The surface this binder covered on the major tail protein was a patchwork of loops and short strands, with exposed leucines and prolines among polar and charged side chains. The binder was a 77-residue minibinder that met it with two helices. All the structures and binding changes here were predicted by computation, not observed in an experiment.

Target sequence: MASRPIDARGWIFEVRDAEATTETWLPIGLLTSWNRNESENEETADTTTNDSEGYYSQDVMQRGAIIEVEGLYAQVTSGTPDPGQAYIDNEWAYRLGADSQNEIRWRHKTQSVWVIWDATVTPGEQSGGTNDKTSWGATFTRCGKPRTAPVAGGGTT

Starting binder: HLSEEEKEKKLQELIENFKLFMELMKDRLEILIEEYIEVSQSDPEEAKKVLKQIEQLIKMMKGSIEDFIEKFIEILQ

Co-folded model of the target and the binder:
């Protein structure tokens, strides 16, 4: 079943700044739509594992879950770069091999927990003629199992 | 140098993108303000991180307004 894009208003996506010495999350702003294909691929991956931990956690789980995001390209549409877009375009997307993984987290504004993925990123998928210089996008492919964390301070109580 | 029809199309696109940008920024700012209020009484260090995000967002909004004005004037010329 093909998933339809979801209106991104109310959804928060952030990328971990791996260069920062303290835990730092950069918002990925200006998103207009996103989609997730997680449960279909996870079911297939689960049937191939033998429940021994760690053996397939990176390769199989990574192929089984993706998030695609799309929105306005802040640098082009406003002249001011968005921290998350800039980090993905200028830092994360150039990392290769063992350095290619980074963390993202996401939640709806009404939820009290973050979902956290270790993931790889593919910068914008240019599939149609409607994607011009004003559009920004990225595809995140999950590595291993997702994690959760409470929203700091007040979201859990 | 653009025809009048091309100017109108570019202005329409610029205005539409600016409106959407500001709507997205407003929604994000509301979320961050609520988060700041929730954290400020229980976790001052996290409140400081949220405040930095608010400051960055305001900086982006300011830059976007300046850029919009500049591009708007450029298209009219």

At the start, the binder's helix 1 laid L20, F21, L24 and M25 over the patch around target L30 and L72, while helix 2 ran along target S78 to P83. Each variant was made from the current lead, initially the starting binder, and compared with it. Residues belong to the binder unless marked as the target's.

In the presence of E38R, predicted binding was enhanced. The glutamate, late in helix 1, had no stable contact, while the longer arginine brushed the target's tail from V151 to G155. Such light contact did not clearly explain the gain, but this variant became the current lead.

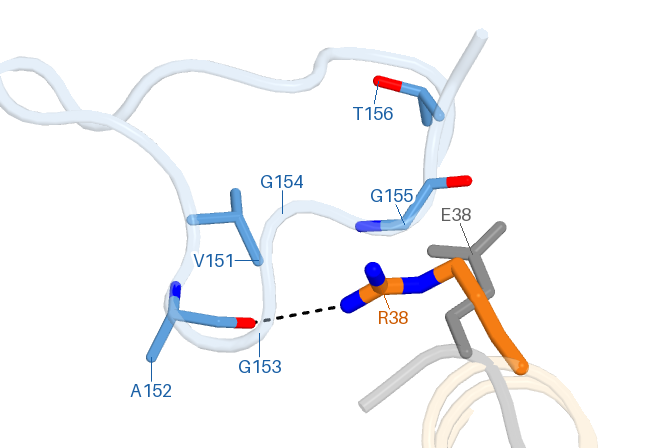
E38R beside target V151 to T156, with the old side chain in gray, the new one in orange and target residues in blue. The close-ups each come from a single predicted structure, whose polar contacts are dashed; some don't hold up in repeat predictions, and the text doesn't count them.

The K59T variant was predicted to bind about as well as the current lead. The helix 2 lysine had only grazed target T80, and the shorter threonine lost that touch, which apparently counted for little. The edit was not kept.

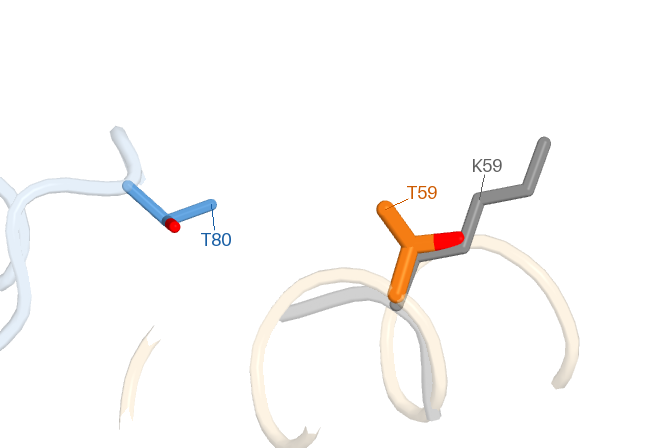
K59T next to target T80.

When the binder took on L24Y and D27Y, its modelled engagement was severely impaired. On helix 1, L24 had nestled against target R9, L30 and L72, and D27 had formed a salt bridge with that same arginine. The variant could not be placed reliably and was dropped. Crowding by the rings and loss of the charge pair were both plausible causes, but neither edit was tested alone.

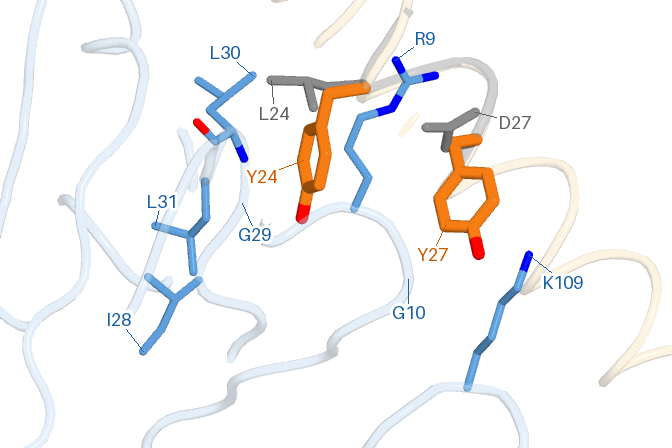
L24Y and D27Y overlaid on the earlier pose, near target R9, G10, L30 and K109.

Basically, L24I with E70P left predicted binding where it was, so the current lead stood. Isoleucine still lay against target L30 and L72, and D27 picked up the packing against target R9 that position 24 gave up. An aliphatic side chain of similar size seemed to suit this patch. Position 70 stayed off the target, and its place near the end of helix 2 may have made proline tolerable.

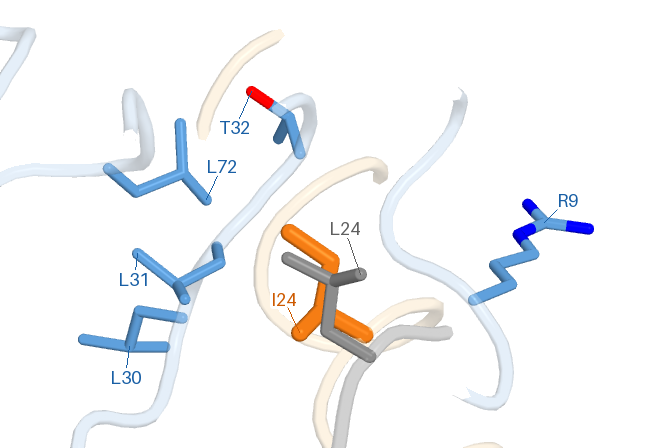
L24I among target R9, L30, L31, T32 and L72.

Given I31R, E66D and K71M, the variant was expected to fall far short of the current lead, and it was discarded. I31 on helix 1 had rested against target I12 and K109, whereas E66 and K71 on helix 2 had no lasting contacts in the current lead. No dependable binding geometry emerged. Suspicion fell on the new positive charge beside a target lysine, though the combination could not establish that.

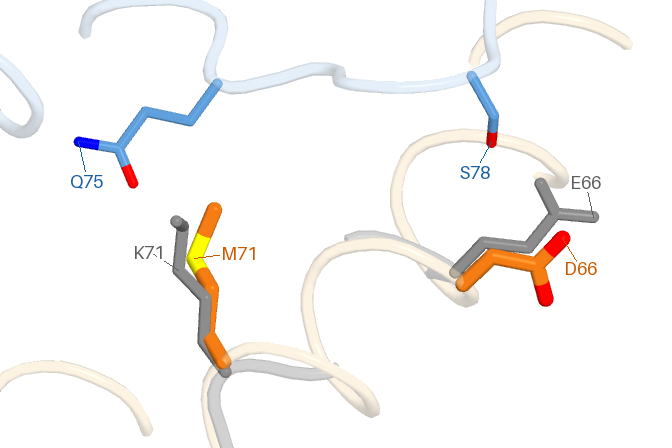
K71M and E66D superimposed on the earlier pose, with target Q75 and S78.

Variant E70D showed no real change in computed affinity and was set aside. Neither acid held on to the target, so shortening the side chain presumably disturbed little.

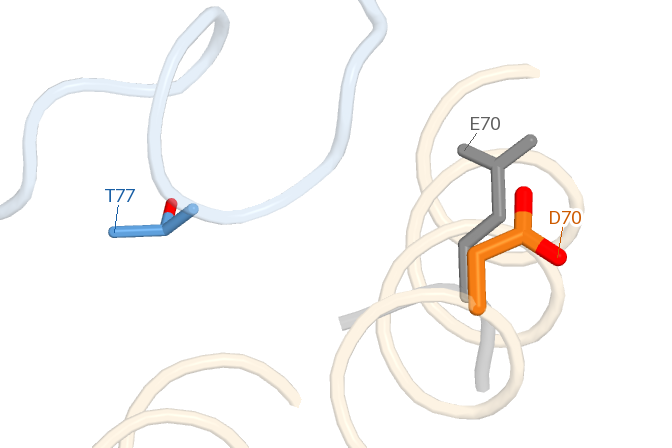
E70D shown with target T77.

In the presence of I31K, predicted binding was sharply diminished. This edit alone, which was not kept, left the binder without a convincing position on the target. Isoleucine can pack against both target I12 and the hydrocarbon stem of target K109, whereas lysine probably brought an unwelcome charge into that spot. The same reasoning would fit the earlier arginine.

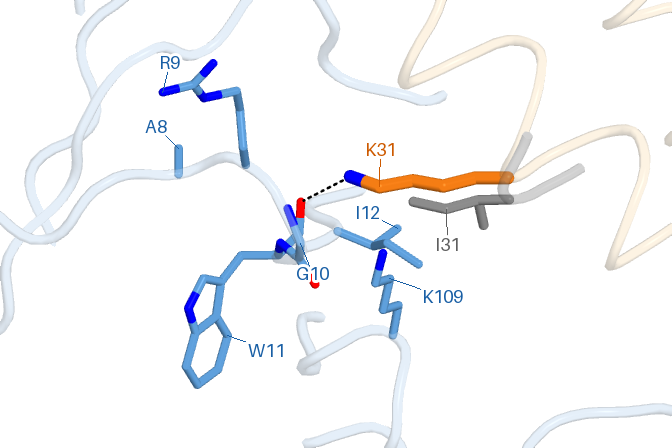
I31K beside target A8 to I12 and K109.

The variant with R38N, D43A and K48E bound about equally in the model, leaving the current lead unchanged. N38 lost the light touch on the target's tail, A43 in the binder's connecting loop just reached target G153, and position 48 on helix 2 stayed out of contact. Arginine at 38 thus looked replaceable, at least in this company.

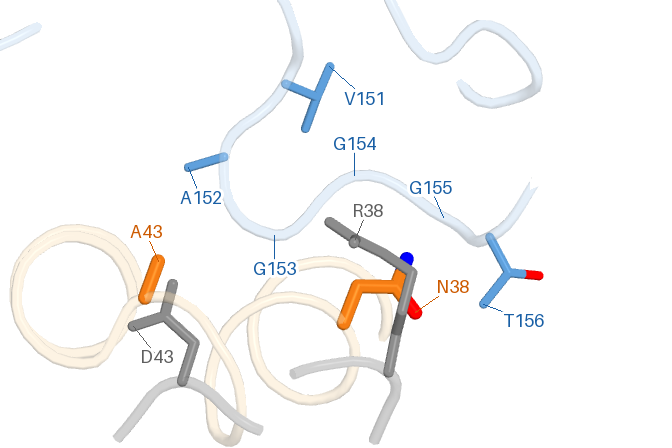
R38N and D43A along target V151 to T156.

Once the binder took on L20F, S42V and M60I, its predicted engagement was greatly impaired. L20 had sat against target T32 and L72, and M60 on helix 2 against target L30 and D82, while S42 had no firm contact. The variant found no reliable docking position and was dropped. A bulkier ring at 20 or a stiffer, branched side chain at 60 could have spoiled the fit.

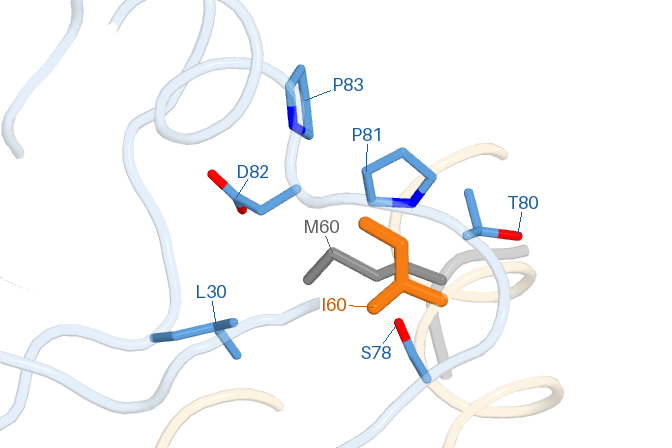
M60I among target L30, S78 and T80 to P83.

Together, K10R, Q53L and E70K pushed computed binding neither up nor down, and none was retained. Positions 10 and 70 stayed clear of the target. On helix 2, Q53 had skimmed target E14, and leucine instead settled against target P27. That hydrophobic contact may have been offset elsewhere, since L24 lost its packing with target R9 and R28 lost a salt bridge to target E14.

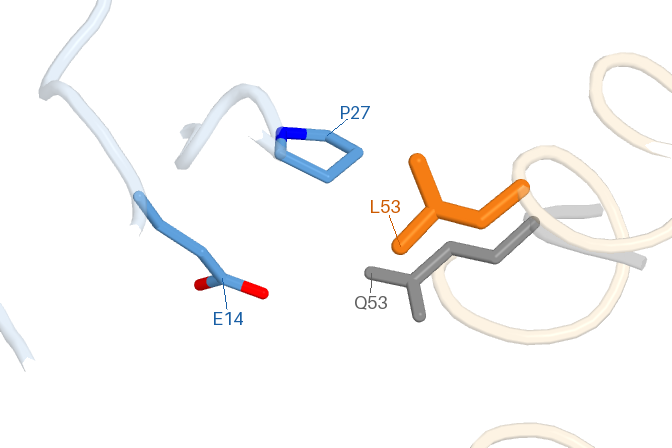
Q53L with target E14 and P27.

Given K59R, the variant was expected to match the current lead, which stayed in place. Arginine preserved the charge but lost the faint contact with target T80. With threonine also tolerated, position 59 seemed to contribute little at this stage.

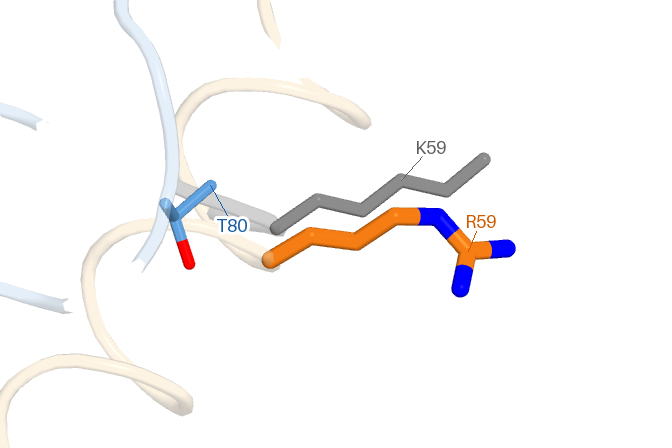
K59R near target T80.

The combination of E35N, R38S and D43Q registered a loss in predicted affinity and was rejected. E35 on helix 1 had formed a salt bridge with target R107, R38 had brushed the target's tail, and D43 had no regular partner. The variant's placement was uncertain. Because another variant had tolerated changes at 38 and 43, neutralizing E35 was the likeliest cause, although those substitutions differed.

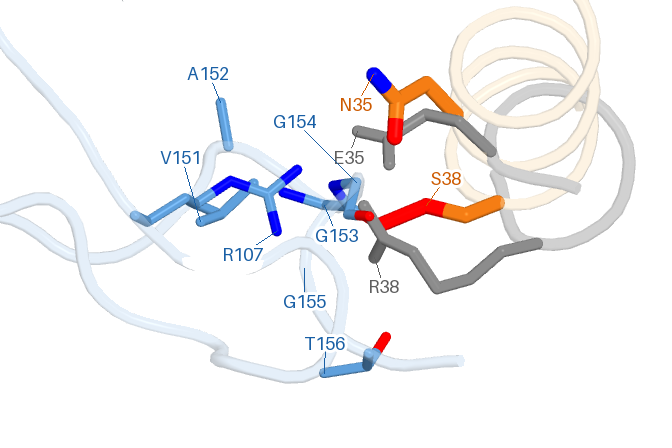
R38S and E35N with target R107 and V151 to T156.

In the presence of N17Y and M25L, modelled binding was enhanced. On helix 1, N17 had scarcely reached target L72 and T134, but tyrosine packed against both and hydrogen-bonded to the backbone of target Y73. L25 kept methionine's contact with target L30, F21 gained target A74, and L24 let go of target R9. The ring's reach and polar tip offered a plausible explanation, though the edits were not separated. Both entered the current lead.

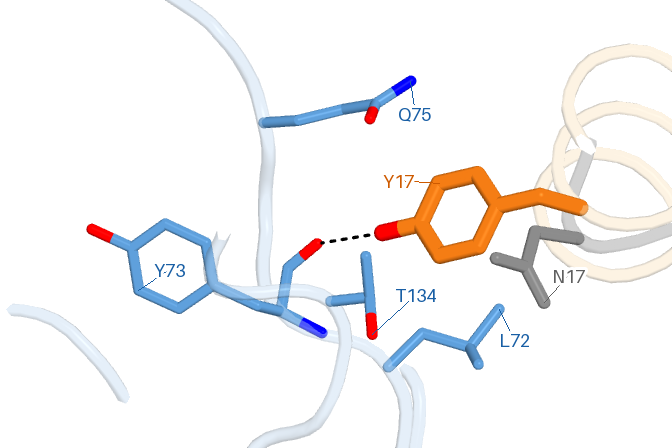
N17Y beside target L72, Y73, Q75 and T134.

The V39I variant was predicted to bind worse, so valine stayed. Near the end of helix 1, it had fitted against target G153, which the larger isoleucine only grazed. K59 gained packing with target T80, but E46 came away from target A152 and Q56 from target P83. The extra methyl group may have altered how the helices sat.

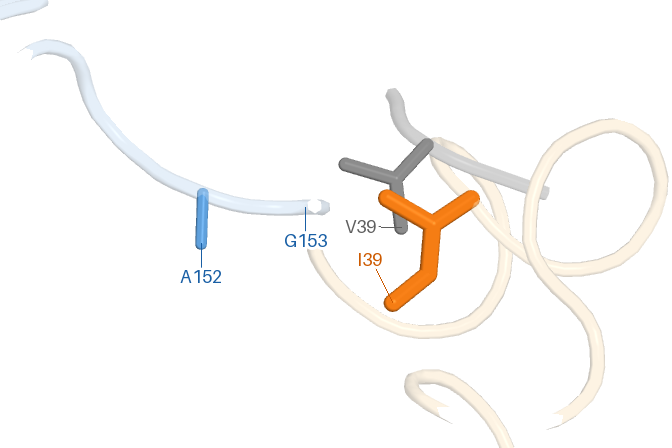
V39I next to target A152 and G153.

When the binder took on R28N, its computed engagement was badly impaired. The helix 1 arginine had only lightly touched target I12, and asparagine brushed target G29 and L30 instead. However, the whole binder shifted, losing Y17's hydrogen bond to target Y73, E23's salt bridge with target R9 and E46's contact with target A152. R28 was retained, and may have mattered more for orientation than its direct contact suggested.

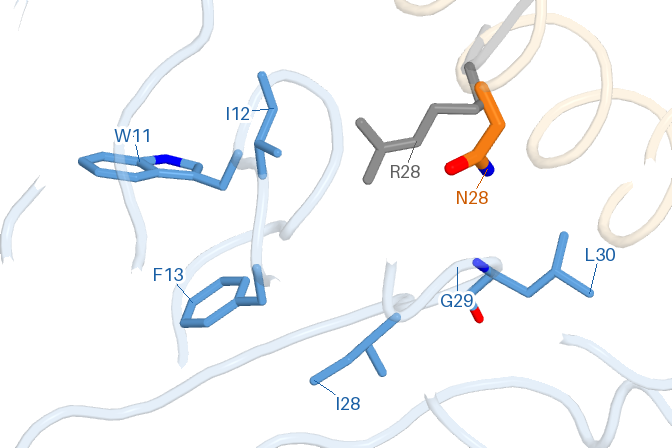
R28N among target W11 to F13 and I28 to L30.

Basically, Y17P with E23R drove predicted binding steeply downward, and the pair was discarded. Proline removed the ring that had lain against target L72 and T134, and it could also have distorted helix 1. Arginine at binder position 23 turned a salt-bridge partner of target R9 into a like charge. Either might explain why no trustworthy complex emerged.

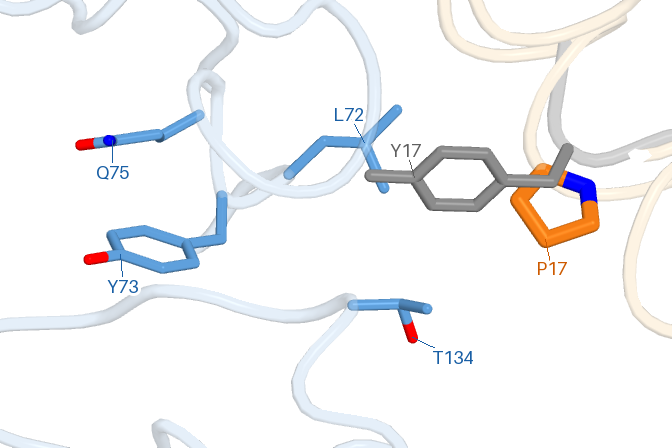
Y17P with target L72, Y73, Q75 and T134.

Given Q53F, the variant was expected to surpass the current lead, and it took over that role. Glutamine had by then been resting on target P27, whereas phenylalanine spanned target L26, P27 and P83. Aromatic rings pack well against prolines, which probably suited this nonpolar patch. R38 also gained packing with target G153 and a hydrogen bond to the backbone of target A152, while E46 and Q56 lost their packing with target A152 and P83, respectively.

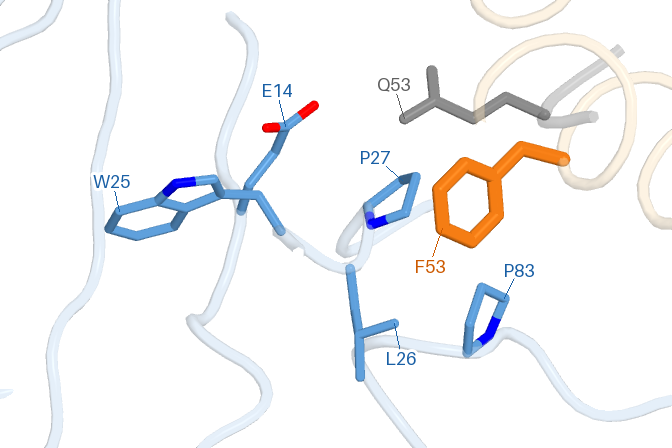
Q53F among target E14, W25, L26, P27 and P83.

The combination of D27E, L32F and Q56I registered a gain in predicted affinity, and all three were kept. Position 27 traded its salt bridge with target R9 for packing against that residue and a hydrogen bond to the backbone of target G10. F32 on helix 1 reached target P27, where leucine had made no stable contact. I56 sat against target P83, which glutamine had only skimmed. Y17 and F21 also picked up target T77, while L24 lost target R9. Fuller coverage of the prolines may have helped, but no single edit could be credited.

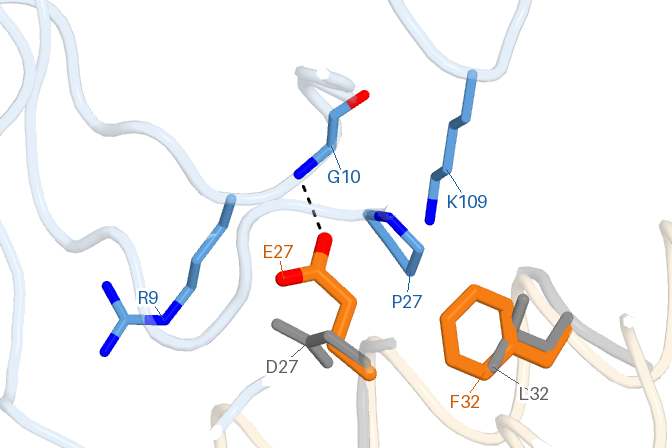
D27E and L32F with target R9, G10, P27 and K109.

That variant was the best overall, with far better predicted binding than the start. It carried N17Y, M25L, D27E, L32F, E38R, Q53F and Q56I.

Final binder: HLSEEEKEKKLQELIEYFKLFMELLKERLEIFIEEYIRVSQSDPEEAKKVLKFIEILIKMMKGSIEDFIEKFIEILQ

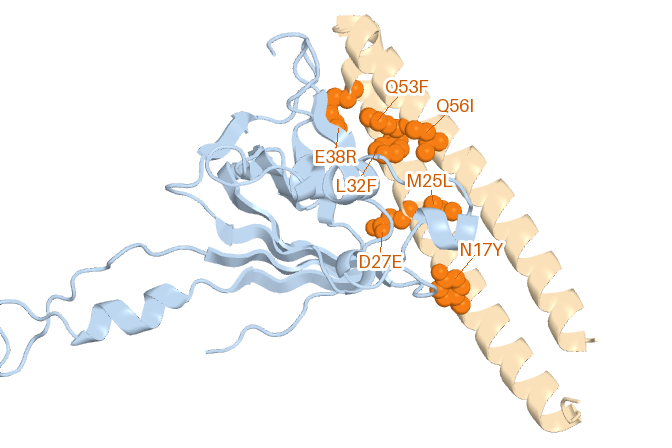
The whole final complex, with the target in pale blue, the binder in pale orange and side chains that differ from the start as orange spheres.

For this target, the predictions favored hydrophobic coverage of two patches. Around target L30 and L72, that meant aliphatic side chains at binder positions 20, 24 and 25, flanked by aromatics at 17 and 21, with flexible M60 nearby. Around target L26, P27 and P83, it meant phenylalanine at 53, with F32 and I56 supported only as part of a group. Between the patches, the favored design kept isoleucine at 31 against target I12 and K109, and arginine at 28. It also had acids at 23 and 27 near target R9, and valine at 39 and a helpful but apparently replaceable arginine at 38 toward the target's tail.

The predictions argued most directly against a positive charge at 31, asparagine at 28 and isoleucine at 39. With less certainty, because the edits came in groups, they also disfavored rings at 20, 24 and 27, proline at 17, isoleucine at 60, and removing the negative charge at 23 or 35.